# Recognition of a GNAT family N-acetyltransferase by a minibinder

Target, a GNAT family N-acetyltransferase from Eubacteriales: MSALQCRFVERTDEGLTLLSQALDDFYFDRFGDAYLDYRTHNSLNELAGAAMLYDAETPCGCCGWKPLDETTAELKRVYVRPAYRKQGAARQLVEAIETQVRQLGYTRTVLETARETPEAVAFYERIGYRTLPEGFGPYVGDSNCVCLEKTLCAAE

Starting minibinder, 64 residues: MKLTEEQKELFVEMLSKSGIPMLGGKYYFKDDKLYFKSDDDVEYAIDGDPEELFNSFIERVRRR

Predicted complex (target, then binder):
Amino acid sequence: MSALQCRFVERTDEGLTLLSQALDDFYFDRFGDAYLDYRTHNSLNELAGAAMLYDAETPCGCCGWKPLDETTAELKRVYVRPAYRKQGAARQLVEAIETQVRQLGYTRTVLETARETPEAVAFYERIGYRTLPEGFGPYVGDSNCVCLEKTLCAAE
Amino acid sequence: MKLTEEQKELFVEMLSKSGIPMLGGKYYFKDDKLYFKSDDDVEYAIDGDPEELFNSFIERVRRR
Repeated sequence: MSALQCRFVERTDEGLTLLSQALDDFYFDRFGDAYLDYRTHNSLNELAGAAMLYDAETPCGCCGWKPLDETTAELKRVYVRPAYRKQGAARQLVEAIETQVRQLGYTRTVLETARETPEAVAFYERIGYRTLPEGFGPYVGDSNCVCLEKTLCAAE
Repeated sequence: MKLTEEQKELFVEMLSKSGIPMLGGKYYFKDDKLYFKSDDDVEYAIDGDPEELFNSFIERVRRR
């Protein structure tokens, strides 16, 4: 099977919960207790929705989003299981959410990533994001965070 | 300031163990710049001063 199925789910989806926990485990393993300072910013309770990738019925990756303001959507919980990182899954998930929020009238997406993962910055830059030096939301003034933004095409 | 070859090797080793949550691949230096080639064969040039990136990463690891 060379293609994964993309589905949009509610924030309470069991697959999303499992992948979000795996993402927390990854960050805790990487950053230890320092990650706990950021975990409250990544609650699933704040999501408006998420895209999921499935291999048949197996959850393989996710990307959630929440409104930041009337025109800006924030991406959250971008995670792909290690076995599935070869097929461009992260790009597919991000682009699915970009399309979804554009259709809902949003004109910009933003996200935050850790300064210590510059390859994530490079990934987002390759798919059209640019650094947002002022930051957004709780990340304004946080030197441990790199915020990025992308202007979406205007809704029809 | 440029990283020594030993520092480059250490940084690559540490990044390879850690990675990022959505992409798999390999890290390497080419002409004193850091690159990541994903498992789907896309090469990402990592912008920024490699010395600054290394020092920030080492400081984070030491804090635990």

The site combined target helices bearing F26, R30, F31 and P118 to R126 with loops that included V78 to V80, R85 to G88 and R115 to T117. It offered both nonpolar and charged surfaces.

All structures and outcomes here were computed by a predictive model, and binding was never measured. Each mutant was built from and compared with the working design, the best binder so far. At first this was the starting sequence, which could not be placed reliably on the target.

## 1. P21D

According to the prediction, P21D made the binder no better or worse at holding the target. The mutant did adopt a defined pose, its loop aspartate forming a salt bridge with target R85. Repulsion from nearby target E119 may have offset that attraction. The mutation was not kept.

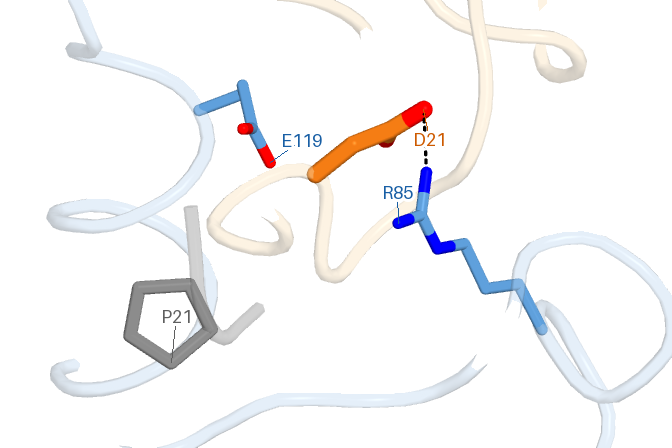
P21D beside target R85 and E119, with the old binder laid onto the new pose (old side chain gray, new orange, target residues blue). These views use one predicted model apiece and draw its polar contacts as dashes; only those that persist from model to model count as bonds in the text.

## 2. D39W

Carrying D39W, the binder was expected to be weaker than the working design. A small loop acid became a bulky aromatic, but neither version had a dependable pose whose contacts could explain the decline. D39 stayed.

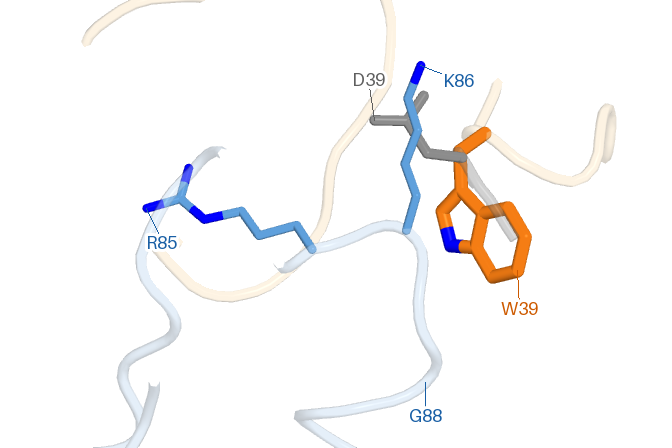
D39W with target R85, K86 and G88.

## 3. G19Q and D39Q

With G19Q and D39Q, the modelled binder held the target less firmly. Glutamine took away glycine's flexibility at one loop position and a charge at another. Placement remained uncertain, leaving the loss unexplained, and both mutations were dropped.

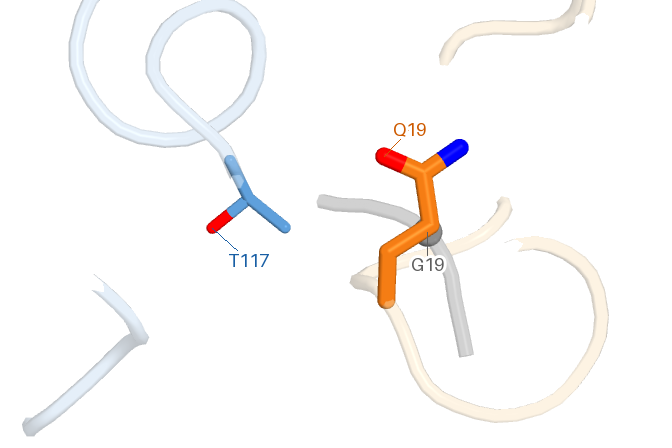
G19Q near target T117, with the old binder laid onto the new pose.

## 4. M22F

M22F was predicted to improve the binder's hold on the target. The previously unplaced binder now settled with this loop phenylalanine against target V78, Y79, V80, A90, A120, F123 and Y124. A rigid aromatic ring plausibly filled this hydrophobic pocket better than flexible methionine. The mutant became the working design.

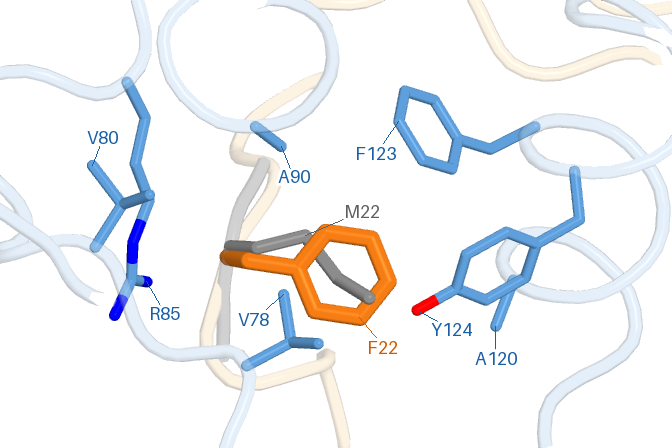
M22F among target V78, V80, A90, A120, F123 and Y124.

## 5. Y44F

The Y44F mutant was computed to be a weaker binder than the working design. The tyrosine, on the third strand, had rested against target A122, F123 and R126, and without its hydroxyl the pose became uncertain. That polar tip may have suited the neighbouring arginine, although no hydrogen bond was identified. Y44 was retained.

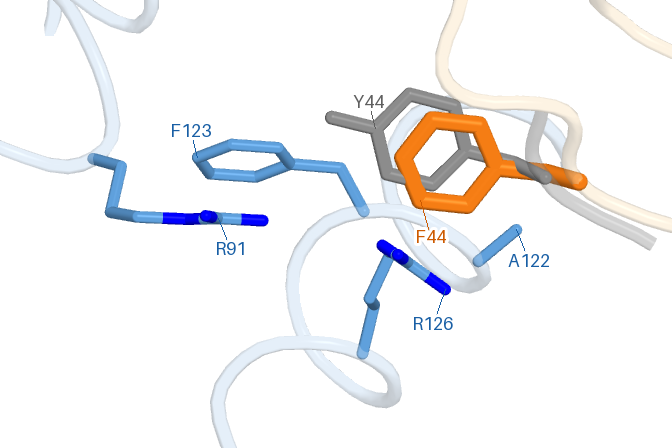
Y44F with target R91, A122, F123 and R126.

## 6. G19E and Y44Q

With G19E and Y44Q, the predicted hold was far less firm, and neither was kept. Binder G19 had grazed target F26, R30, T117 and E119, while Y44 had supplied aromatic packing. The mutant had no reliable pose. Crowding or charge repulsion at position 19, or loss of the ring at 44, could have been responsible.

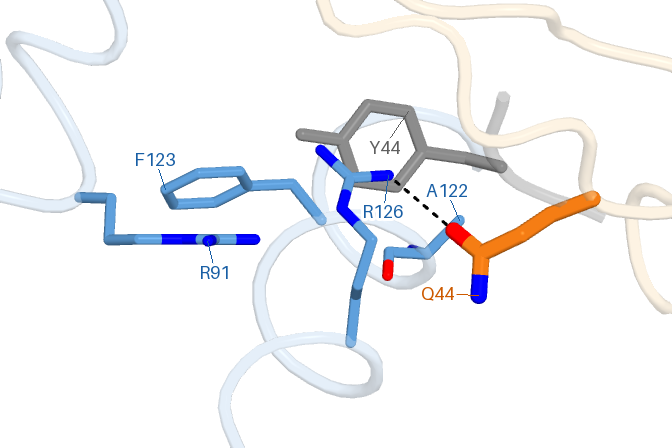
Y44Q with target R91, A122, F123 and R126.

## 7. D39P and R60K

According to the prediction, D39P with R60K made the binder worse at holding the target. Binder D39 had touched target K86, and R60, on the second helix, had met target N144 and formed a salt bridge with target E116. The mutant could not be placed with confidence. Proline restricts a loop and lysine offers fewer hydrogen bonds than arginine, so either may have contributed. Both were discarded.

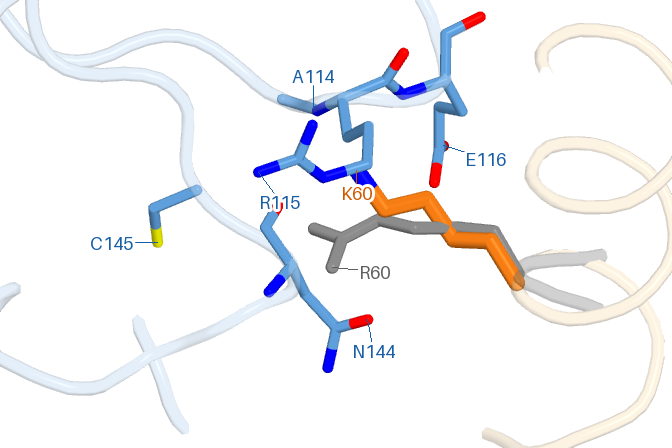
R60K near target R115, E116 and N144, with the mutant laid onto the earlier pose.

## 8. L15F and D39S

Carrying L15F and D39S, the binder was predicted to be weaker, and the pair was rejected. L15, on the binder's first helix, had only brushed target E116, while D39 had lain against target K86. No clear pose survived, and the cost of added bulk could not be separated from that of lost charge.

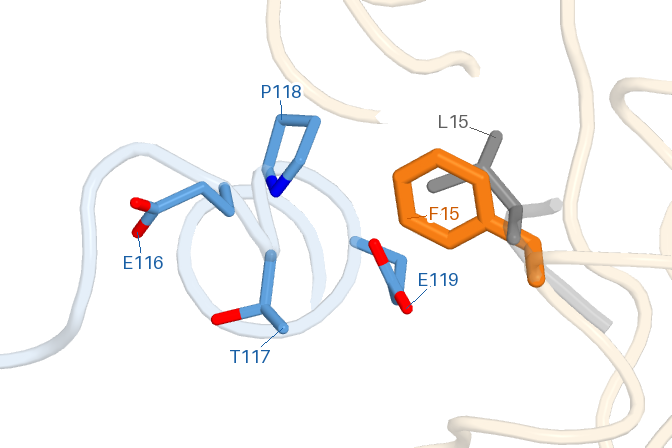
L15F with target E116, T117, P118 and E119.

## 9. L23I

With L23I, the modelled binder held on less firmly. The loop leucine had leaned on target F123, whereas its isomer left the pose unresolved. Isoleucine branches closer to the backbone, suggesting that shape mattered here beyond hydrophobicity. Leucine stayed.

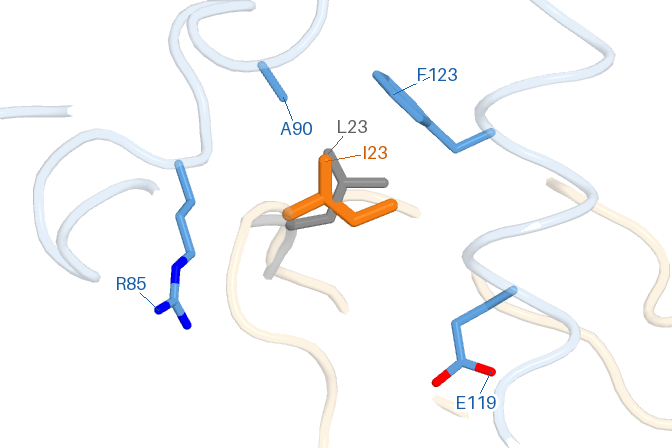
L23I with target R85, A90, E119 and F123.

## 10. P21I

P21I worsened the predicted hold and was not kept. The proline had nestled against target L23, F26, Y27 and Y79, its backbone hydrogen bonding to target R85 and the backbone of target V80. The mutant lacked a settled pose, perhaps because the ring had shaped the loop for these bonds. The earlier, neutral P21D had been made before there was a defined interface to lose.

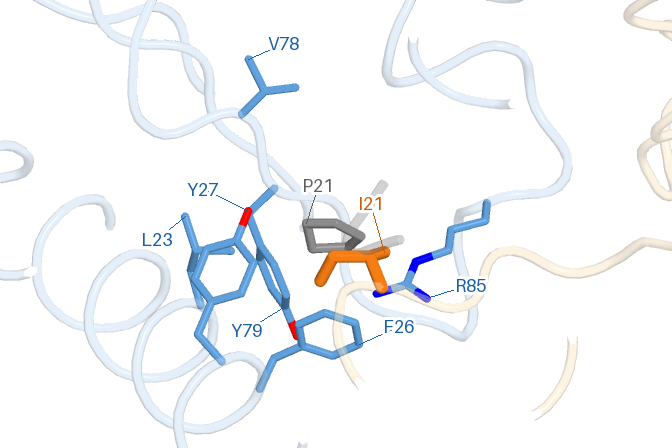
P21I near target L23, F26, Y27, Y79 and R85, with the mutant laid onto the earlier pose.

## 11. E43P and A45F

The mutant carrying E43P and A45F was expected to bind more weakly than the working design. On the binder's third strand, the E43 backbone had hydrogen bonded to target R126, and A45 had just reached target A122. Placement now became unreliable. Proline may have distorted the strand, though the larger residue at 45 could also have interfered. Neither was adopted.

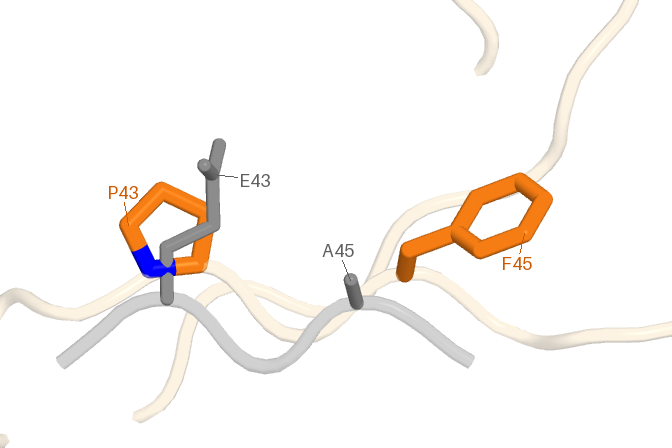
E43P and A45F, with no target residue close enough to be drawn.

## 12. S18Q and L23G

With S18Q and L23G, the computed grip loosened, and both were set aside. Binder S18 had skimmed target F26 and R30, and binder L23 had contacted target F123. The mutant found no convincing pose. Losing the leucine was a plausible cause, given L23I, but was not isolated here.

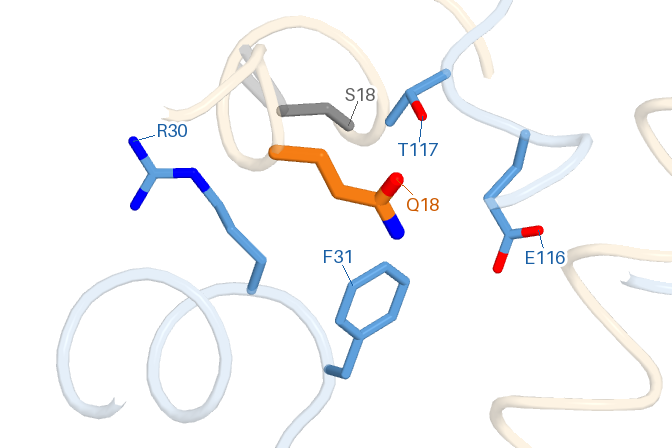
S18Q with target R30, F31, E116 and T117.

## 13. F36A

According to the prediction, F36A made the binder far worse at holding the target. The ring, on the second strand, had contacted only target E119, yet its removal left the pose undefined. That contact hardly explained so large a loss, and the ring may also have supported the binder's fold. F36 was retained.

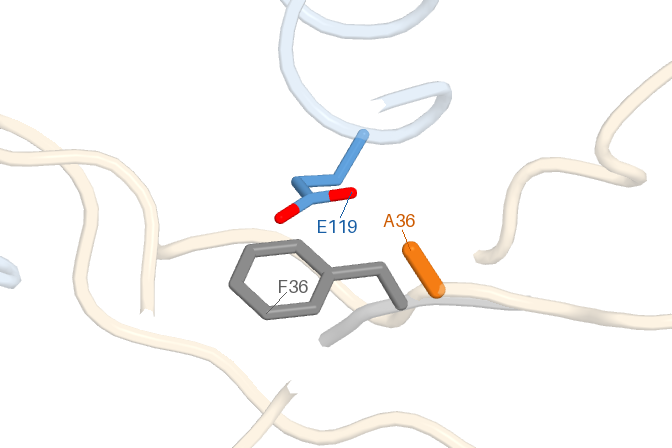
F36A beside target E119.

## 14. S18T and Y27H

Carrying S18T and Y27H, the binder was predicted to be far stronger than the working design. Where serine had made only glancing contacts, the backbone of T18 hydrogen bonded to target R30, and nearby binder L15 gained packing against target P118. On the first strand, H27 preserved the tyrosine's hydrogen bond and packing with target E119. The first helix may have seated better, but neither mutation could be credited alone. Both were carried forward.

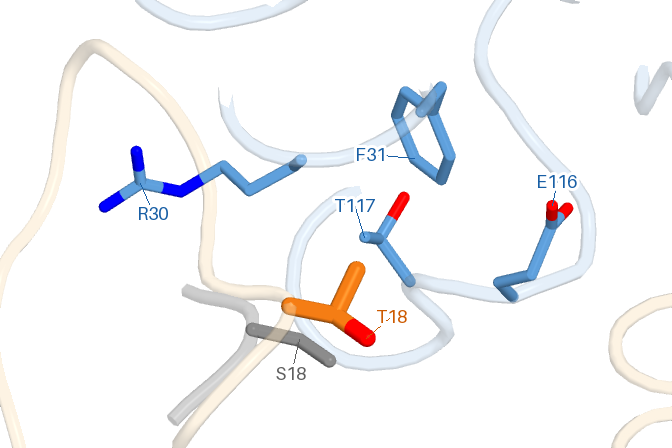
S18T with target R30, F31, E116 and T117.

## 15. F57I

With F57I, the modelled binder held the target more firmly. Phenylalanine on the second helix had lain against target E116; isoleucine kept that contact and added target P118. The compact aliphatic side chain probably fitted better beside the proline ring. F57I joined the working design.

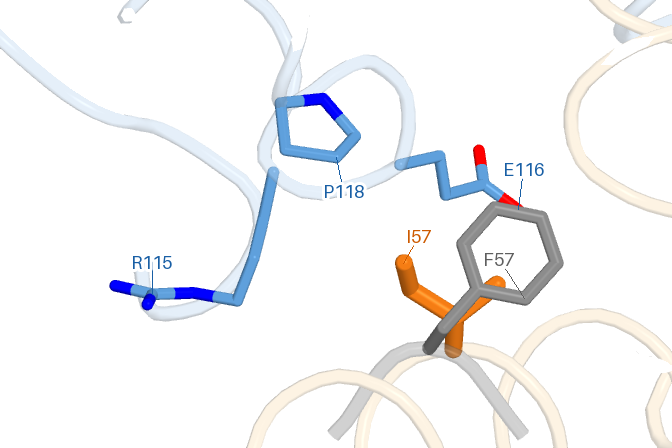
F57I with target R115, E116 and P118.

## 16. D47K and V61F

D47K with V61F left the predicted hold about the same. Binder D47 had sat near the like charge of target E125, against which lysine now packed. Position 61 lost its faint contact with target E116, while binder R60 gained a salt bridge to that residue. These effects were perhaps small or offsetting, and neither mutation was kept.

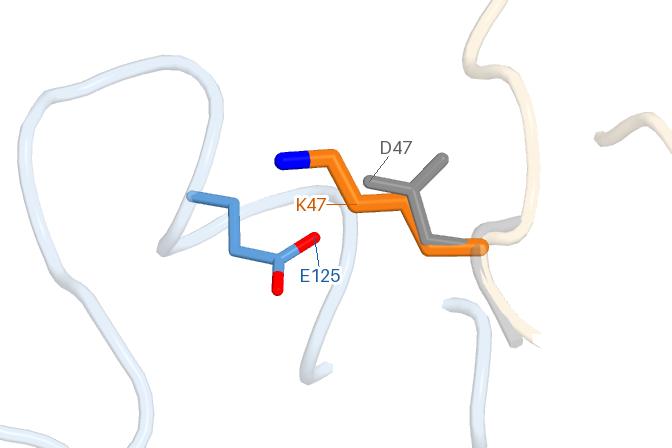
D47K beside target E125.

## 17. L15F

Carrying L15F alone, the binder was computed to be far weaker than the working design. Phenylalanine, like leucine, met target P118, but binder T18 lost its packing against target F31 and T117. Binder R60 gained a salt bridge with target E116 and escaped the like charge of target R115, without making up the loss. The larger ring may have displaced the first helix. L15 stayed.

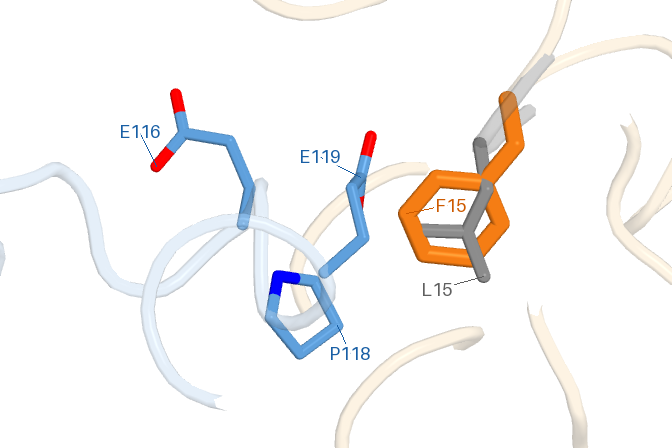
L15F with target E116, P118 and E119.

## 18. R60S

With R60S, the binder was predicted to hold about as firmly. Serine preserved packing with target E116 and a hydrogen bond to target N144, but gave up contact with target R115 and a hydrogen bond to the backbone of target S143. Relief of repulsion between the two arginines may have balanced those losses. The working design was unchanged.

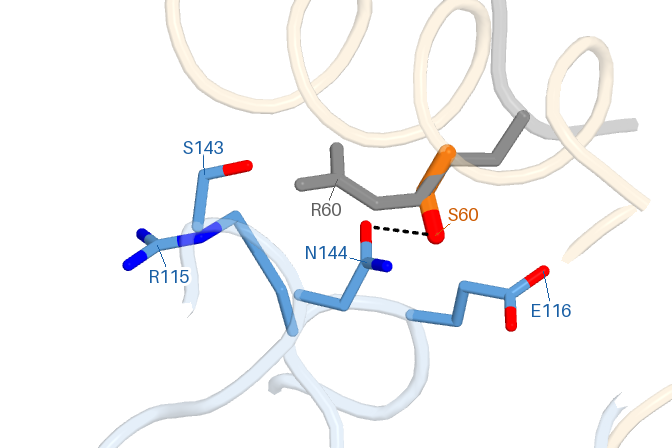
R60S with target R115, E116, S143 and N144.

## 19. I20Q and V61K

According to the prediction, I20Q with V61K weakened the binder's hold. Glutamine kept the loop isoleucine's contacts with target T117, E119 and A120, and K61 turned a marginal contact with target E116 into a salt bridge. However, binder R60 lost its packing there, and binder R64 lost a hydrogen bond to the backbone of target R30. Those losses, or burial of a polar amide, may have outweighed the new ion pair. Both mutations were rejected.

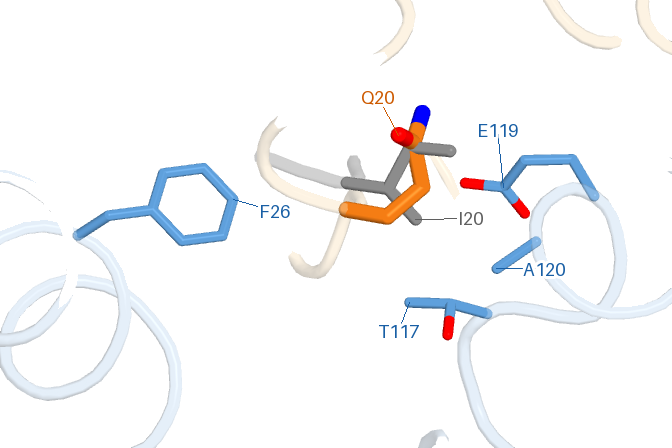
I20Q with target F26, T117, E119 and A120.

## What the target wants from a binder

The best design carried S18T, M22F, Y27H and F57I. It had a confidently modelled interface and was predicted to bind far better than the start.

Final sequence: MKLTEEQKELFVEMLSKTGIPFLGGKHYFKDDKLYFKSDDDVEYAIDGDPEELFNSIIERVRRR

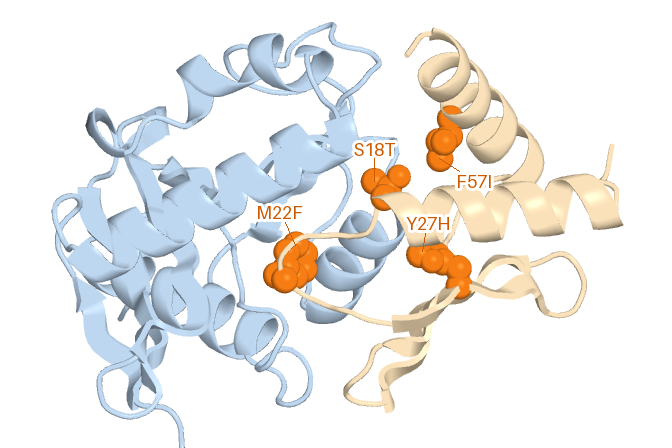
The final complex, with the target pale blue, the binder pale orange and side chains that differ from the start as orange spheres.

The predictions favored a nonpolar binder loop at positions 20 to 23, with phenylalanine at 22 in the hydrophobic pocket, proline at 21 presenting its backbone for hydrogen bonds, and leucine at 23 against target F123. Around target P118 they favored aliphatic side chains, binder L15 and I57, over phenylalanine. On the binder's strands they preferred aromatic F36 and Y44, hydroxyl included. Binder T18 and H27, hydrogen bonding to target R30 and E119 respectively, were favored as a pair.

The predictions argued against added bulk at binder position 15, isoleucine at 21 or 23, and trimming 36 or 44. Position 60 tolerated serine, and no mutant that added a salt bridge through a new charged side chain improved predicted binding. Close nonpolar fit appeared to matter more than additional charge pairing.